# Tuning a nanobody against a DUF4160 protein

The target is a DUF4160 domain-containing protein from unclassified Lentisphaerota.

Target sequence: MPIFEIVNGWAITIYLNDHLPIHFHAKKAGVSVRFYLDGTFEVEGHGKLSGADRTRLVEYALDNKRKIKEYWNDLH

Starting nanobody, numbered sequentially along the chain: DVQLVESGGGLVQAGGSLRVSCAASGRTSYIYTMGWFRQAPGKEREFVAAINLSSGSTYYADSVKGRFTISRDSAKNTVYLQMNSLKPEDTAVYYCAAIVGRGPIEPTDPDEYGYWGQGTQVTVSS

Structure prediction before any mutation:
């Protein structure tokens, strides 16, 4: 799975076969989290997302909305 | 970045009241919970109160229920802690804190909070 970007050690991916709403996946050390562009997040599977990491990744979503939307639209 | 600035701390006699405020500035649109913690000398930082900014739900430590009220000014990204019936054991540095992101969080856990203020001293004399 190609990595779209690395943010503070989190590997960001956007999957070809994902469904709306627009989201990205962040993975680090066995923790996987789905982030939406409105700041909503869901922890996938078993794992713990620290408040510091959540803060960084939500800010990433905010700062990169256009880039993520453009890539999503190119894939789908 | 978010900055949190507390104000309103001071010296008050037991039985008195005090209101502390916390103003959030910067990237505040994704702050979904704000809370207050306090730390007395020689003690661990403890949860006081929190408010979910979307639902309006409030949370209080048992030691302050019925005496303290958390509220917000929806127009200004400011939260308030109204402290009534103050006791000497309420003496502490009071810290404002904020949680970014909408999802499952535990508002009493300080590790959930991504931003912290500098603290404001509240001293309750007997």
């Amino acid at each position: 799975m190609p990595i779209f970007e690395i943010v503070n050690g989190w590997a960001i991916t956007i999957y070809l076969n994902d469904h709306l709403p627009i989201h990205f996946h962040a993975k680090k050390a066995g923790v996987s989290v789905r982030f939406y562009l409105d700041g909503t997040f869901e922890v996938e599977g078993h794992g713990k997302l620290s408040g510091a990491d959540r803060t960084r990744l939500v800010e990433y979503a905010l700062d990169n909305k256009r880039k993520i939307k453009e890539y999503w639209n190119d894939l789908h | 970045d978010v900055q949190l600035v507390e104000s309103g701390g001071g010296l008050v006699q037991a039985g008195g009241s005090l209101r502390v405020s916390c103003a959030a500035s910067g990237r505040t649109s994704y702050i979904y919970t704000m809370g207050w913690f306090r730390q007395a000398p020689g003690k661990e930082r403890e949860f006081v109160a929190a408010i979910n900014l979307s639902s309006g739900s409030t949370y209080y430590a048992d030691s302050v229920k019925g005496r303290f009220t958390i509220s917000r000014d929806s127009a200004k990204n400011t939260v308030y802690l109204q402290m009534n019936s103050l006791k000497p054991e309420d003496t502490a540095v009071y810290y404002c804190a904020a949680i970014v992101g909408r999802g499952p969080i535990e508002p009493t856990d300080p590790d959930e909070y991504g931003y912290w203020g500098q603290g404001t001293q509240v001293t309750v004399s007997s």

Every structure and binding effect described here is computed, and none has been measured.

1. What happens when Gly103, in the binder's CDR3 loop, is swapped to Arg? Predicted affinity decreases sharply from the starting design. Gly103 only grazes the target's Phe41, yet with Arg the nanobody has no reliable modelled pose. The loop may need glycine's small size or its unusual backbone freedom.

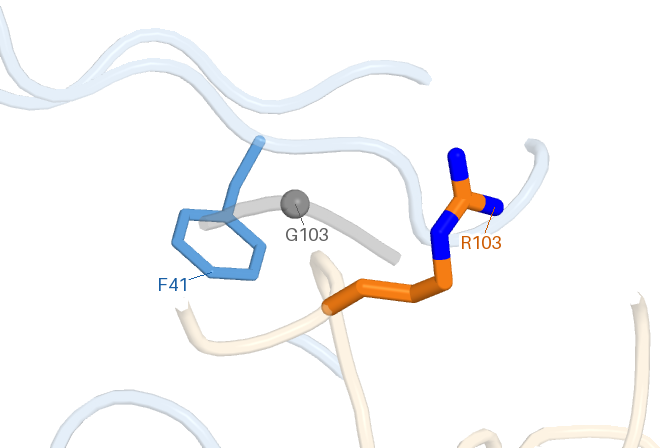
Gly103 to Arg, overlaid on the earlier pose, with the old residue in gray, the new one in orange and the target's Phe41 in blue. Throughout, dashed lines are the polar contacts of just the one model drawn; the text counts only contacts that most of the models share.

2. How does Arg102 to Thr fare, one step back along CDR3? This mutant scores below the starting design. Both residues form backbone-to-backbone hydrogen bonds with Gly39 and Phe41 in a target strand, so the contacts do not explain the drop.

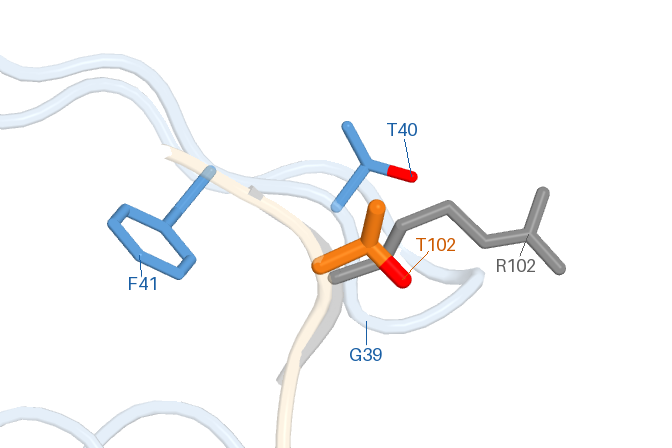
Arg102 to Thr, beside the target's Gly39, Thr40 and Phe41.

3. What does Val100 to Leu do in CDR3? Predicted affinity increases, and the swap is carried forward. Leu keeps the backbone hydrogen bond to the target's Arg54, while its packing shifts along that helix from Thr55 and Val58 to Val58 and Glu59. Elsewhere, binder Arg27, Tyr30 and Arg102 gain packing against target Leu62, Leu37 and Thr40, respectively, although binder Asp111 and Tyr115 let go of target Gly51 and Thr55. The longer hydrophobic side chain may seat the loops better.

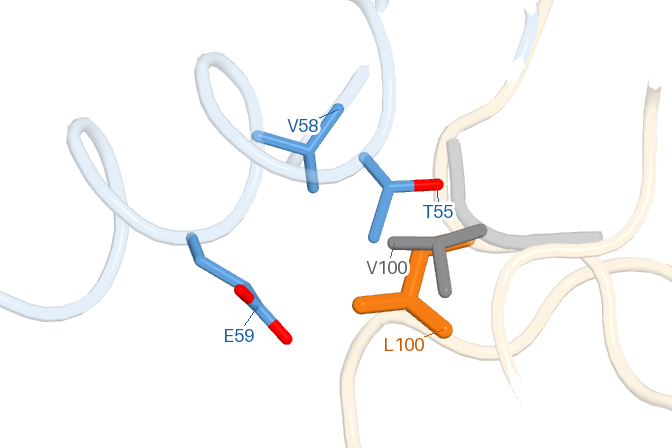
Val100 to Leu, with the target's Thr55, Val58 and Glu59.

4. With Leu100 in place, what comes of Arg102 to Phe? The mutant scores below the best design so far. The backbone pairing survives, but the ring rests on the target's Gly39, whereas Arg lay against Thr40. Among other shifts, binder Leu100 loses its packing with target Val58, and binder Tyr32 its hydrogen bond to target Asp38. Accommodating the ring seems to disturb its neighbors.

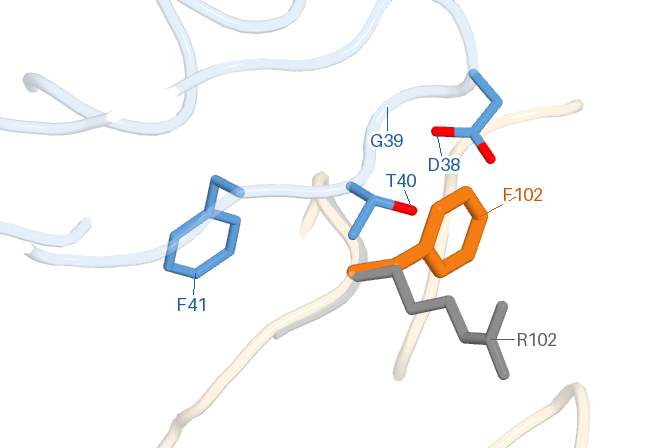
Arg102 to Phe, alongside target residues Asp38 through Phe41.

5. How does the loop respond to Gly103 to Ile? Predicted affinity falls steeply. Glycine's light touch on the target's Phe41 gives way to a complex that cannot be modelled with confidence. A branched hydrophobic residue fails as the charged Arg did, pointing to space or backbone shape as the likely limit.

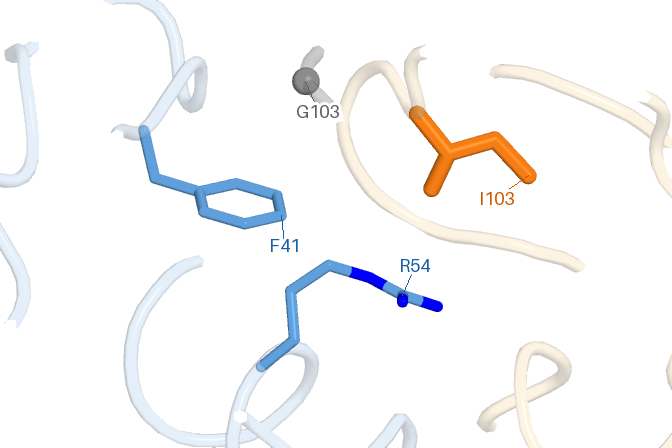
Gly103 to Ile, near the target's Phe41 and Arg54.

6. Over in CDR1, what is the effect of Tyr32 to His? It scores far below the best design so far. Tyr32 hydrogen-bonds to the backbone of the target's Asp38, while His makes no lasting contact. The binder's Tyr30 also loses its hydrogen bond to target Leu37 and its packing against Leu37 and Gly39, so the smaller, more polar ring may leave CDR1 poorly supported.

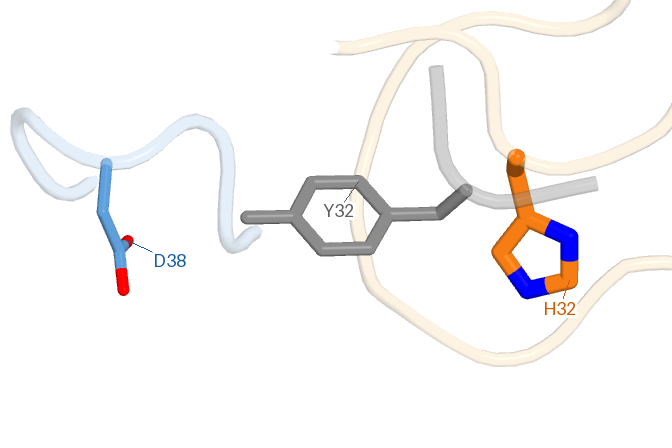
Tyr32 to His, with the target's Asp38.

7. What about Arg102 to Trp? A large decrease in predicted affinity follows. Arg pairs with the target strand and lies against its Thr40, but the Trp mutant finds no convincing placement. The broad, rigid ring is probably harder to fit here than a slender, flexible chain.

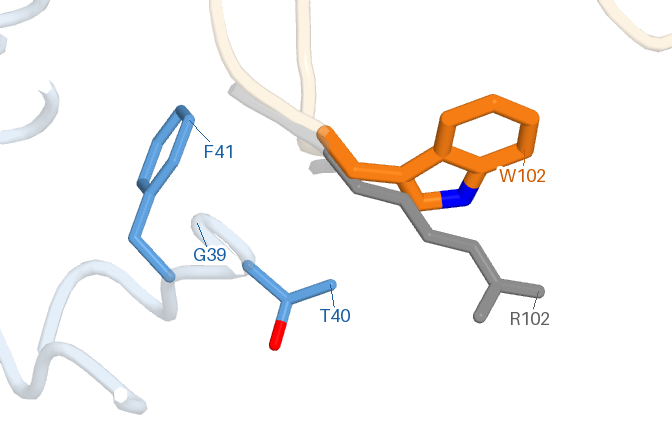
Arg102 to Trp, beside the target's Gly39, Thr40 and Phe41.

8. Does Gly114 to Thr, late in CDR3, change anything? Yes, predicted affinity decreases. Gly only brushes the target's Thr55, whereas Thr packs against it and adds a hydrogen bond. However, binder Tyr115 loses packing with target Glu59, as does binder Tyr30 with target Leu37. The new contacts may cost more than they return.

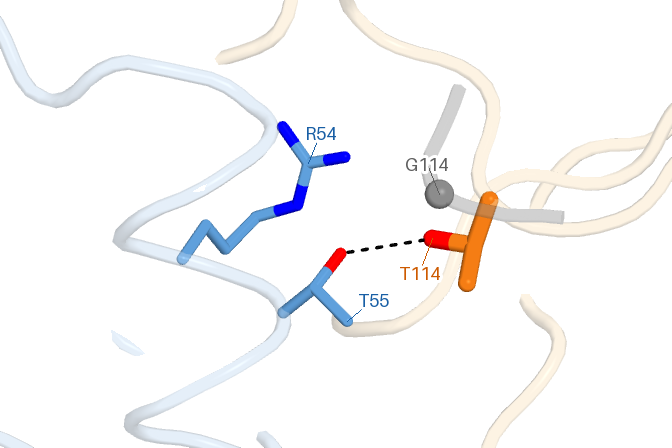
Gly114 to Thr, with the target's Arg54 and Thr55.

9. What happens when Tyr32 to Phe removes a hydroxyl from CDR1? Predicted affinity is about unchanged, and Tyr stays. The hydrogen bond to the target's Asp38 disappears, leaving Phe just skimming Asp38 and Gly39. Binder Tyr30 loses packing with target Leu37 but keeps its hydrogen bond there. Set beside the His mutant, this suggests that the six-membered ring matters more than the hydroxyl.

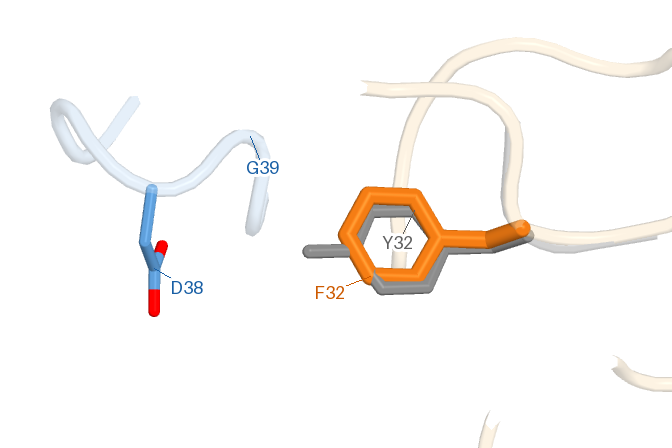
Tyr32 to Phe, near the target's Asp38 and Gly39.

10. How does Leu100 to Tyr play out against the target helix? The mutant scores far below the best design so far. Tyr keeps Leu's contacts and also reaches the target's Thr55 and Leu62. Meanwhile, binder Arg27 comes off target Leu62, and binder Tyr30 loses both its hydrogen bond and its packing with target Leu37. The bigger ring may be crowding CDR1 out of position.

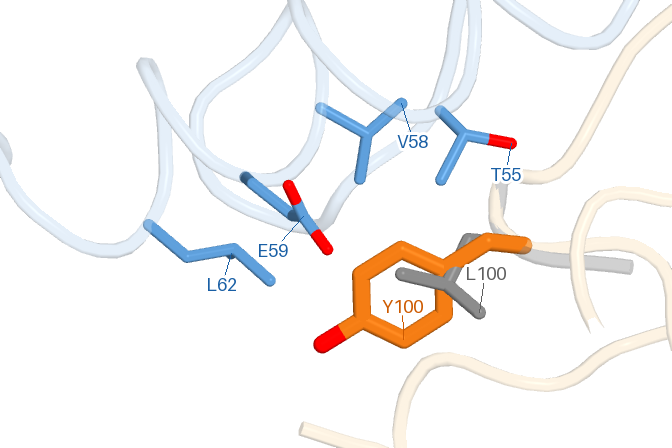
Leu100 to Tyr, with the target's Thr55, Val58, Glu59 and Leu62.

11. What if the CDR3 backbone is stiffened by Gly103 to Pro? Predicted affinity decreases greatly. Where Gly sat lightly by the target's Phe41, Pro leaves the whole binding pose uncertain. Proline restricts backbone angles, and this loop may need a bend that it cannot make.

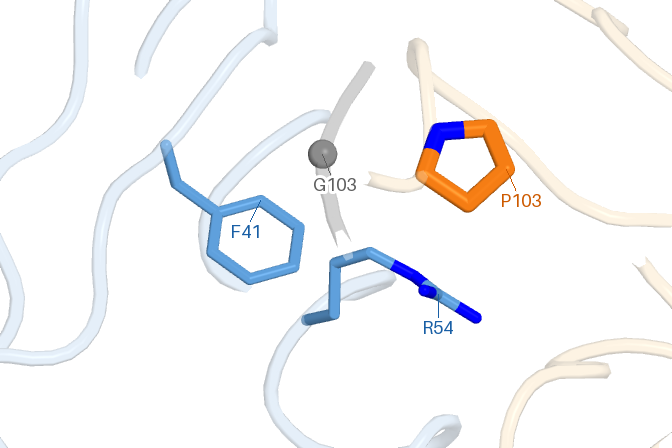
Gly103 to Pro, near the target's Phe41 and Arg54.

12. Where does Ile105 to Ser, also in CDR3, land? It scores far below the best design so far. Ile nestles against the target's Phe41 and Arg54, and with Ser no dependable pose emerges. A small polar residue probably cannot replace the hydrophobic bulk spanning the target's strand and helix.

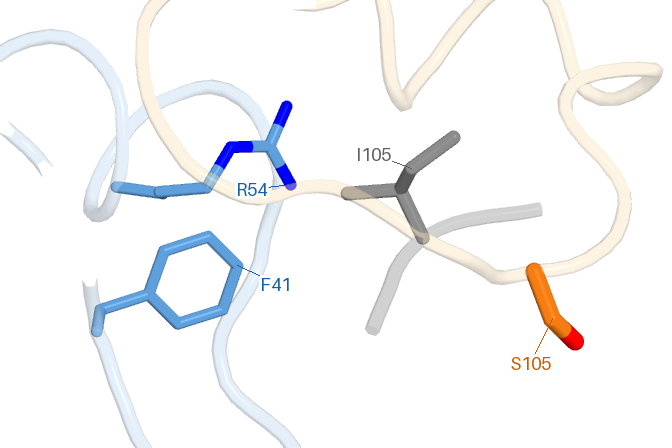
Ile105 to Ser, overlaid on the earlier pose with the target's Phe41 and Arg54.

13. What does Leu100 to Pro do? Predicted affinity decreases. Packing moves from the target's Val58 and Glu59 to Thr55 and Val58, and the backbone hydrogen bond to its Arg54 is lost. Binder Tyr115 likewise shifts its packing from target Glu59 to Thr55. Shorter reach and a constrained backbone could both contribute.

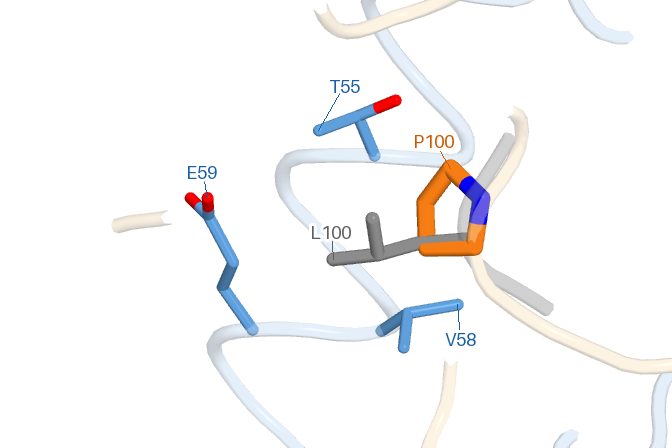
Leu100 to Pro, with the target's Thr55, Val58 and Glu59.

14. How does Tyr115 to Phe fare at the end of CDR3? This mutant scores below the best design so far. Tyr both hydrogen-bonds to and leans on the target's Glu59, while Phe settles against Thr55. Binder Asp109 gains a salt bridge to target Lys48, but binder Tyr30 loses its hold on target Leu37 and Gly39. This hydroxyl appears useful, plausibly as a donor to the glutamate.

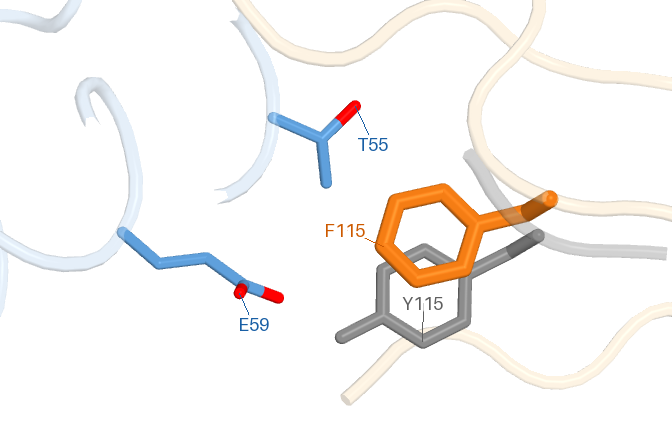
Tyr115 to Phe, with the target's Thr55 and Glu59.

15. What follows from Pro104 to Asp, in the middle of CDR3? Predicted affinity increases, and Asp104 joins Leu100 in the best design so far. Pro packs against the target's Phe41, which Asp hardly touches, and binder Arg27 gains packing with target Glu59. These contacts do not clearly explain the gain, though removing proline's constraint might let the loop relax.

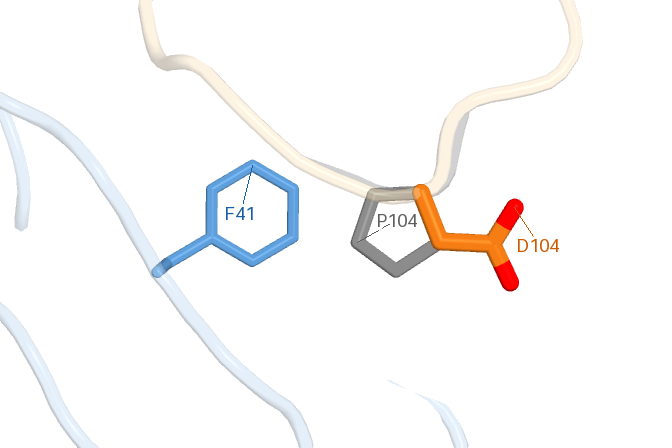
Pro104 to Asp, beside the target's Phe41.

16. On this new background, what does Gly101 to Asn do in CDR3? Predicted affinity drops sharply. Gly makes only glancing contact with the target's Gly39, Phe41 and Val58, and the Asn mutant cannot be placed with any certainty. There may be no room for a side chain between strand and helix.

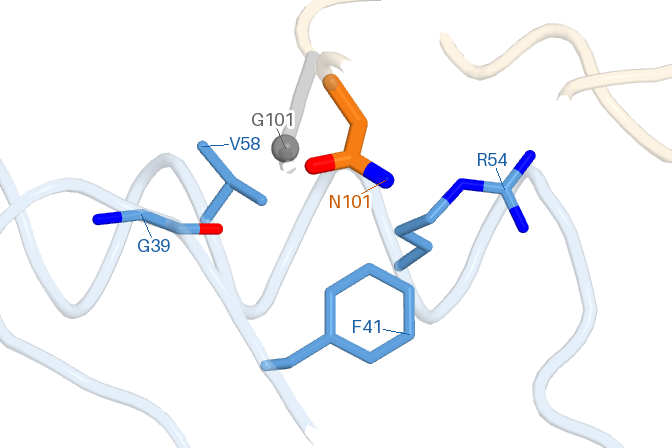
Gly101 to Asn, among the target's Gly39, Phe41, Arg54 and Val58.

17. How does CDR1 take Tyr32 to Glu? The mutant scores far below the best design so far. The hydrogen bond to the target's Asp38 goes, and Glu finds no stable partner. As with His, binder Tyr30 comes away from target Leu37 and Gly39. Loss of the benzene ring is the likely shared cause, perhaps compounded by a negative charge near the target's Asp38.

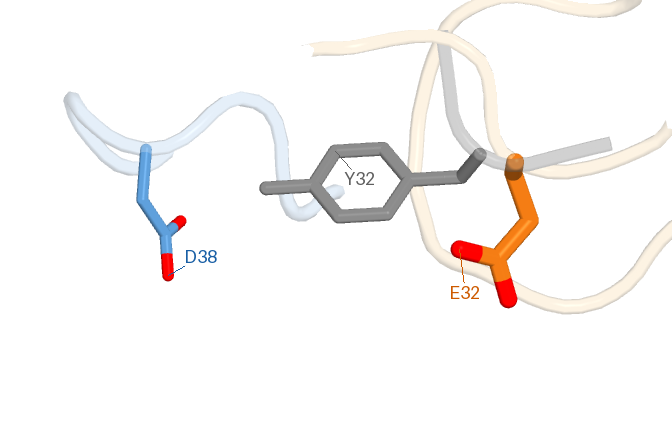
Tyr32 to Glu, with the target's Asp38.

18. What does an aromatic ring bring in Gly103 to Phe? It brings a large decrease in predicted affinity. Glycine's faint contact with the target's Phe41 is replaced by no trustworthy pose at all. This matches Arg, Ile and Pro, and strengthens the inference that the position needs glycine's size or flexibility.

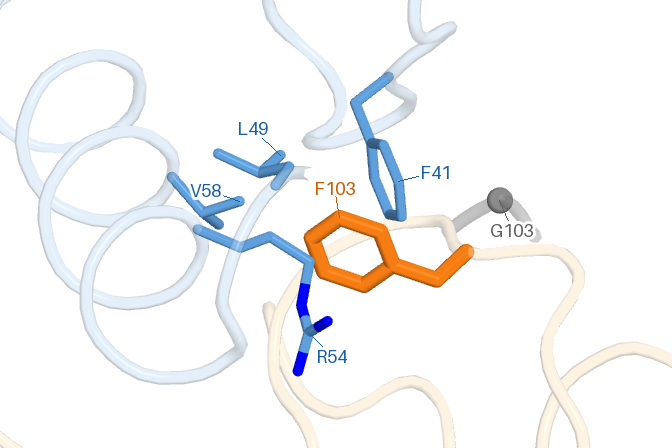
Gly103 to Phe, overlaid on the earlier pose with the target's Phe41, Leu49, Arg54 and Val58.

19. With Asp104 present, what happens when Leu100 to Val restores the original residue? The mutant scores below the best design so far. Val keeps the backbone hydrogen bond to the target's Arg54 but trades packing on Glu59 for Thr55, and binder Tyr30 loses packing with target Leu37. Leucine's extra reach seems to help with either Pro or Asp at binder position 104.

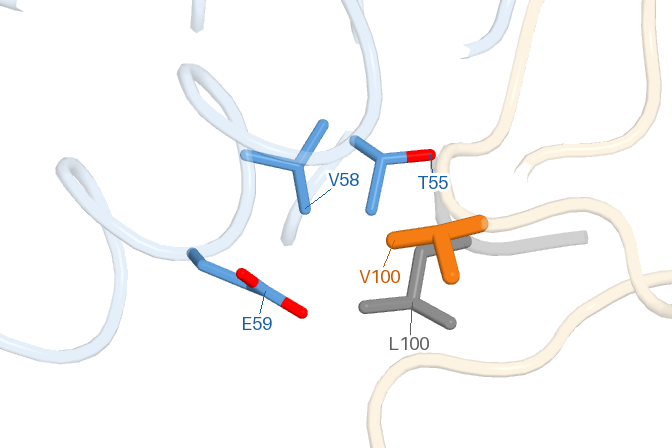
Leu100 to Val, with the target's Thr55, Val58 and Glu59.

The best design overall carries Val100 to Leu and Pro104 to Asp. It scores far above the starting design, and its interface is predicted with moderate confidence.

Final sequence: DVQLVESGGGLVQAGGSLRVSCAASGRTSYIYTMGWFRQAPGKEREFVAAINLSSGSTYYADSVKGRFTISRDSAKNTVYLQMNSLKPEDTAVYYCAAILGRGDIEPTDPDEYGYWGQGTQVTVSS

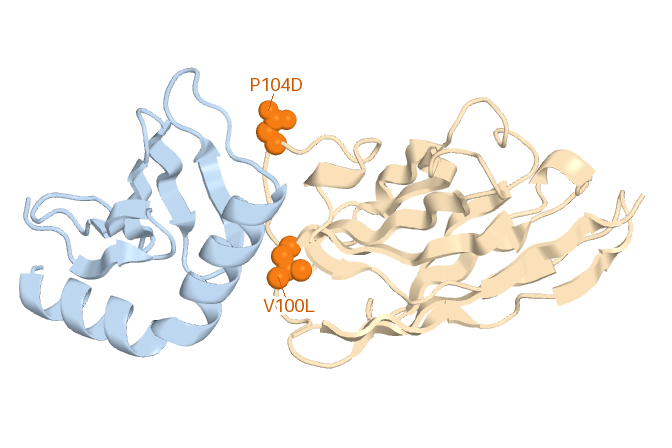
The final complex, with the target in pale blue, the binder in pale orange, and the side chains from Val100 to Leu and Pro104 to Asp as orange spheres.

So what does this target want from a binder? The predictions favor a CDR3 that engages both its strand and its helix. Binder position 100 does best with a medium-sized aliphatic side chain, with Leu reaching target Val58 and Glu59. Binder Arg102 pairs its backbone with target Gly39 and Phe41, and is preferred over Thr, Phe or Trp. Binder Ile105 supplies hydrophobic bulk against target Phe41, and binder Tyr115 offers a hydroxyl to target Glu59. Asp is favored over Pro at binder position 104, for reasons that remain unclear.

In CDR1, the predictions favor Tyr or Phe at position 32. Nearby, binder Tyr30 covers target Leu37, Asp38, Gly39, Val58 and Leu62, and hydrogen-bonds to the target's Leu37 backbone and Lys65. Salt bridges join binder Arg27 to target Asp63 and binder Glu112 to target Arg54. The binder's Tyr30, Arg27 and Glu112 are never swapped, so their importance is inferred from contacts alone.

The predictions argue against replacing the binder's Gly101 or Gly103, putting His or Glu at its position 32, shrinking its Ile105 to Ser, or placing aromatic rings at its positions 100 and 102. They also caution against adding local contacts at the expense of Tyr30's hold on the target loop.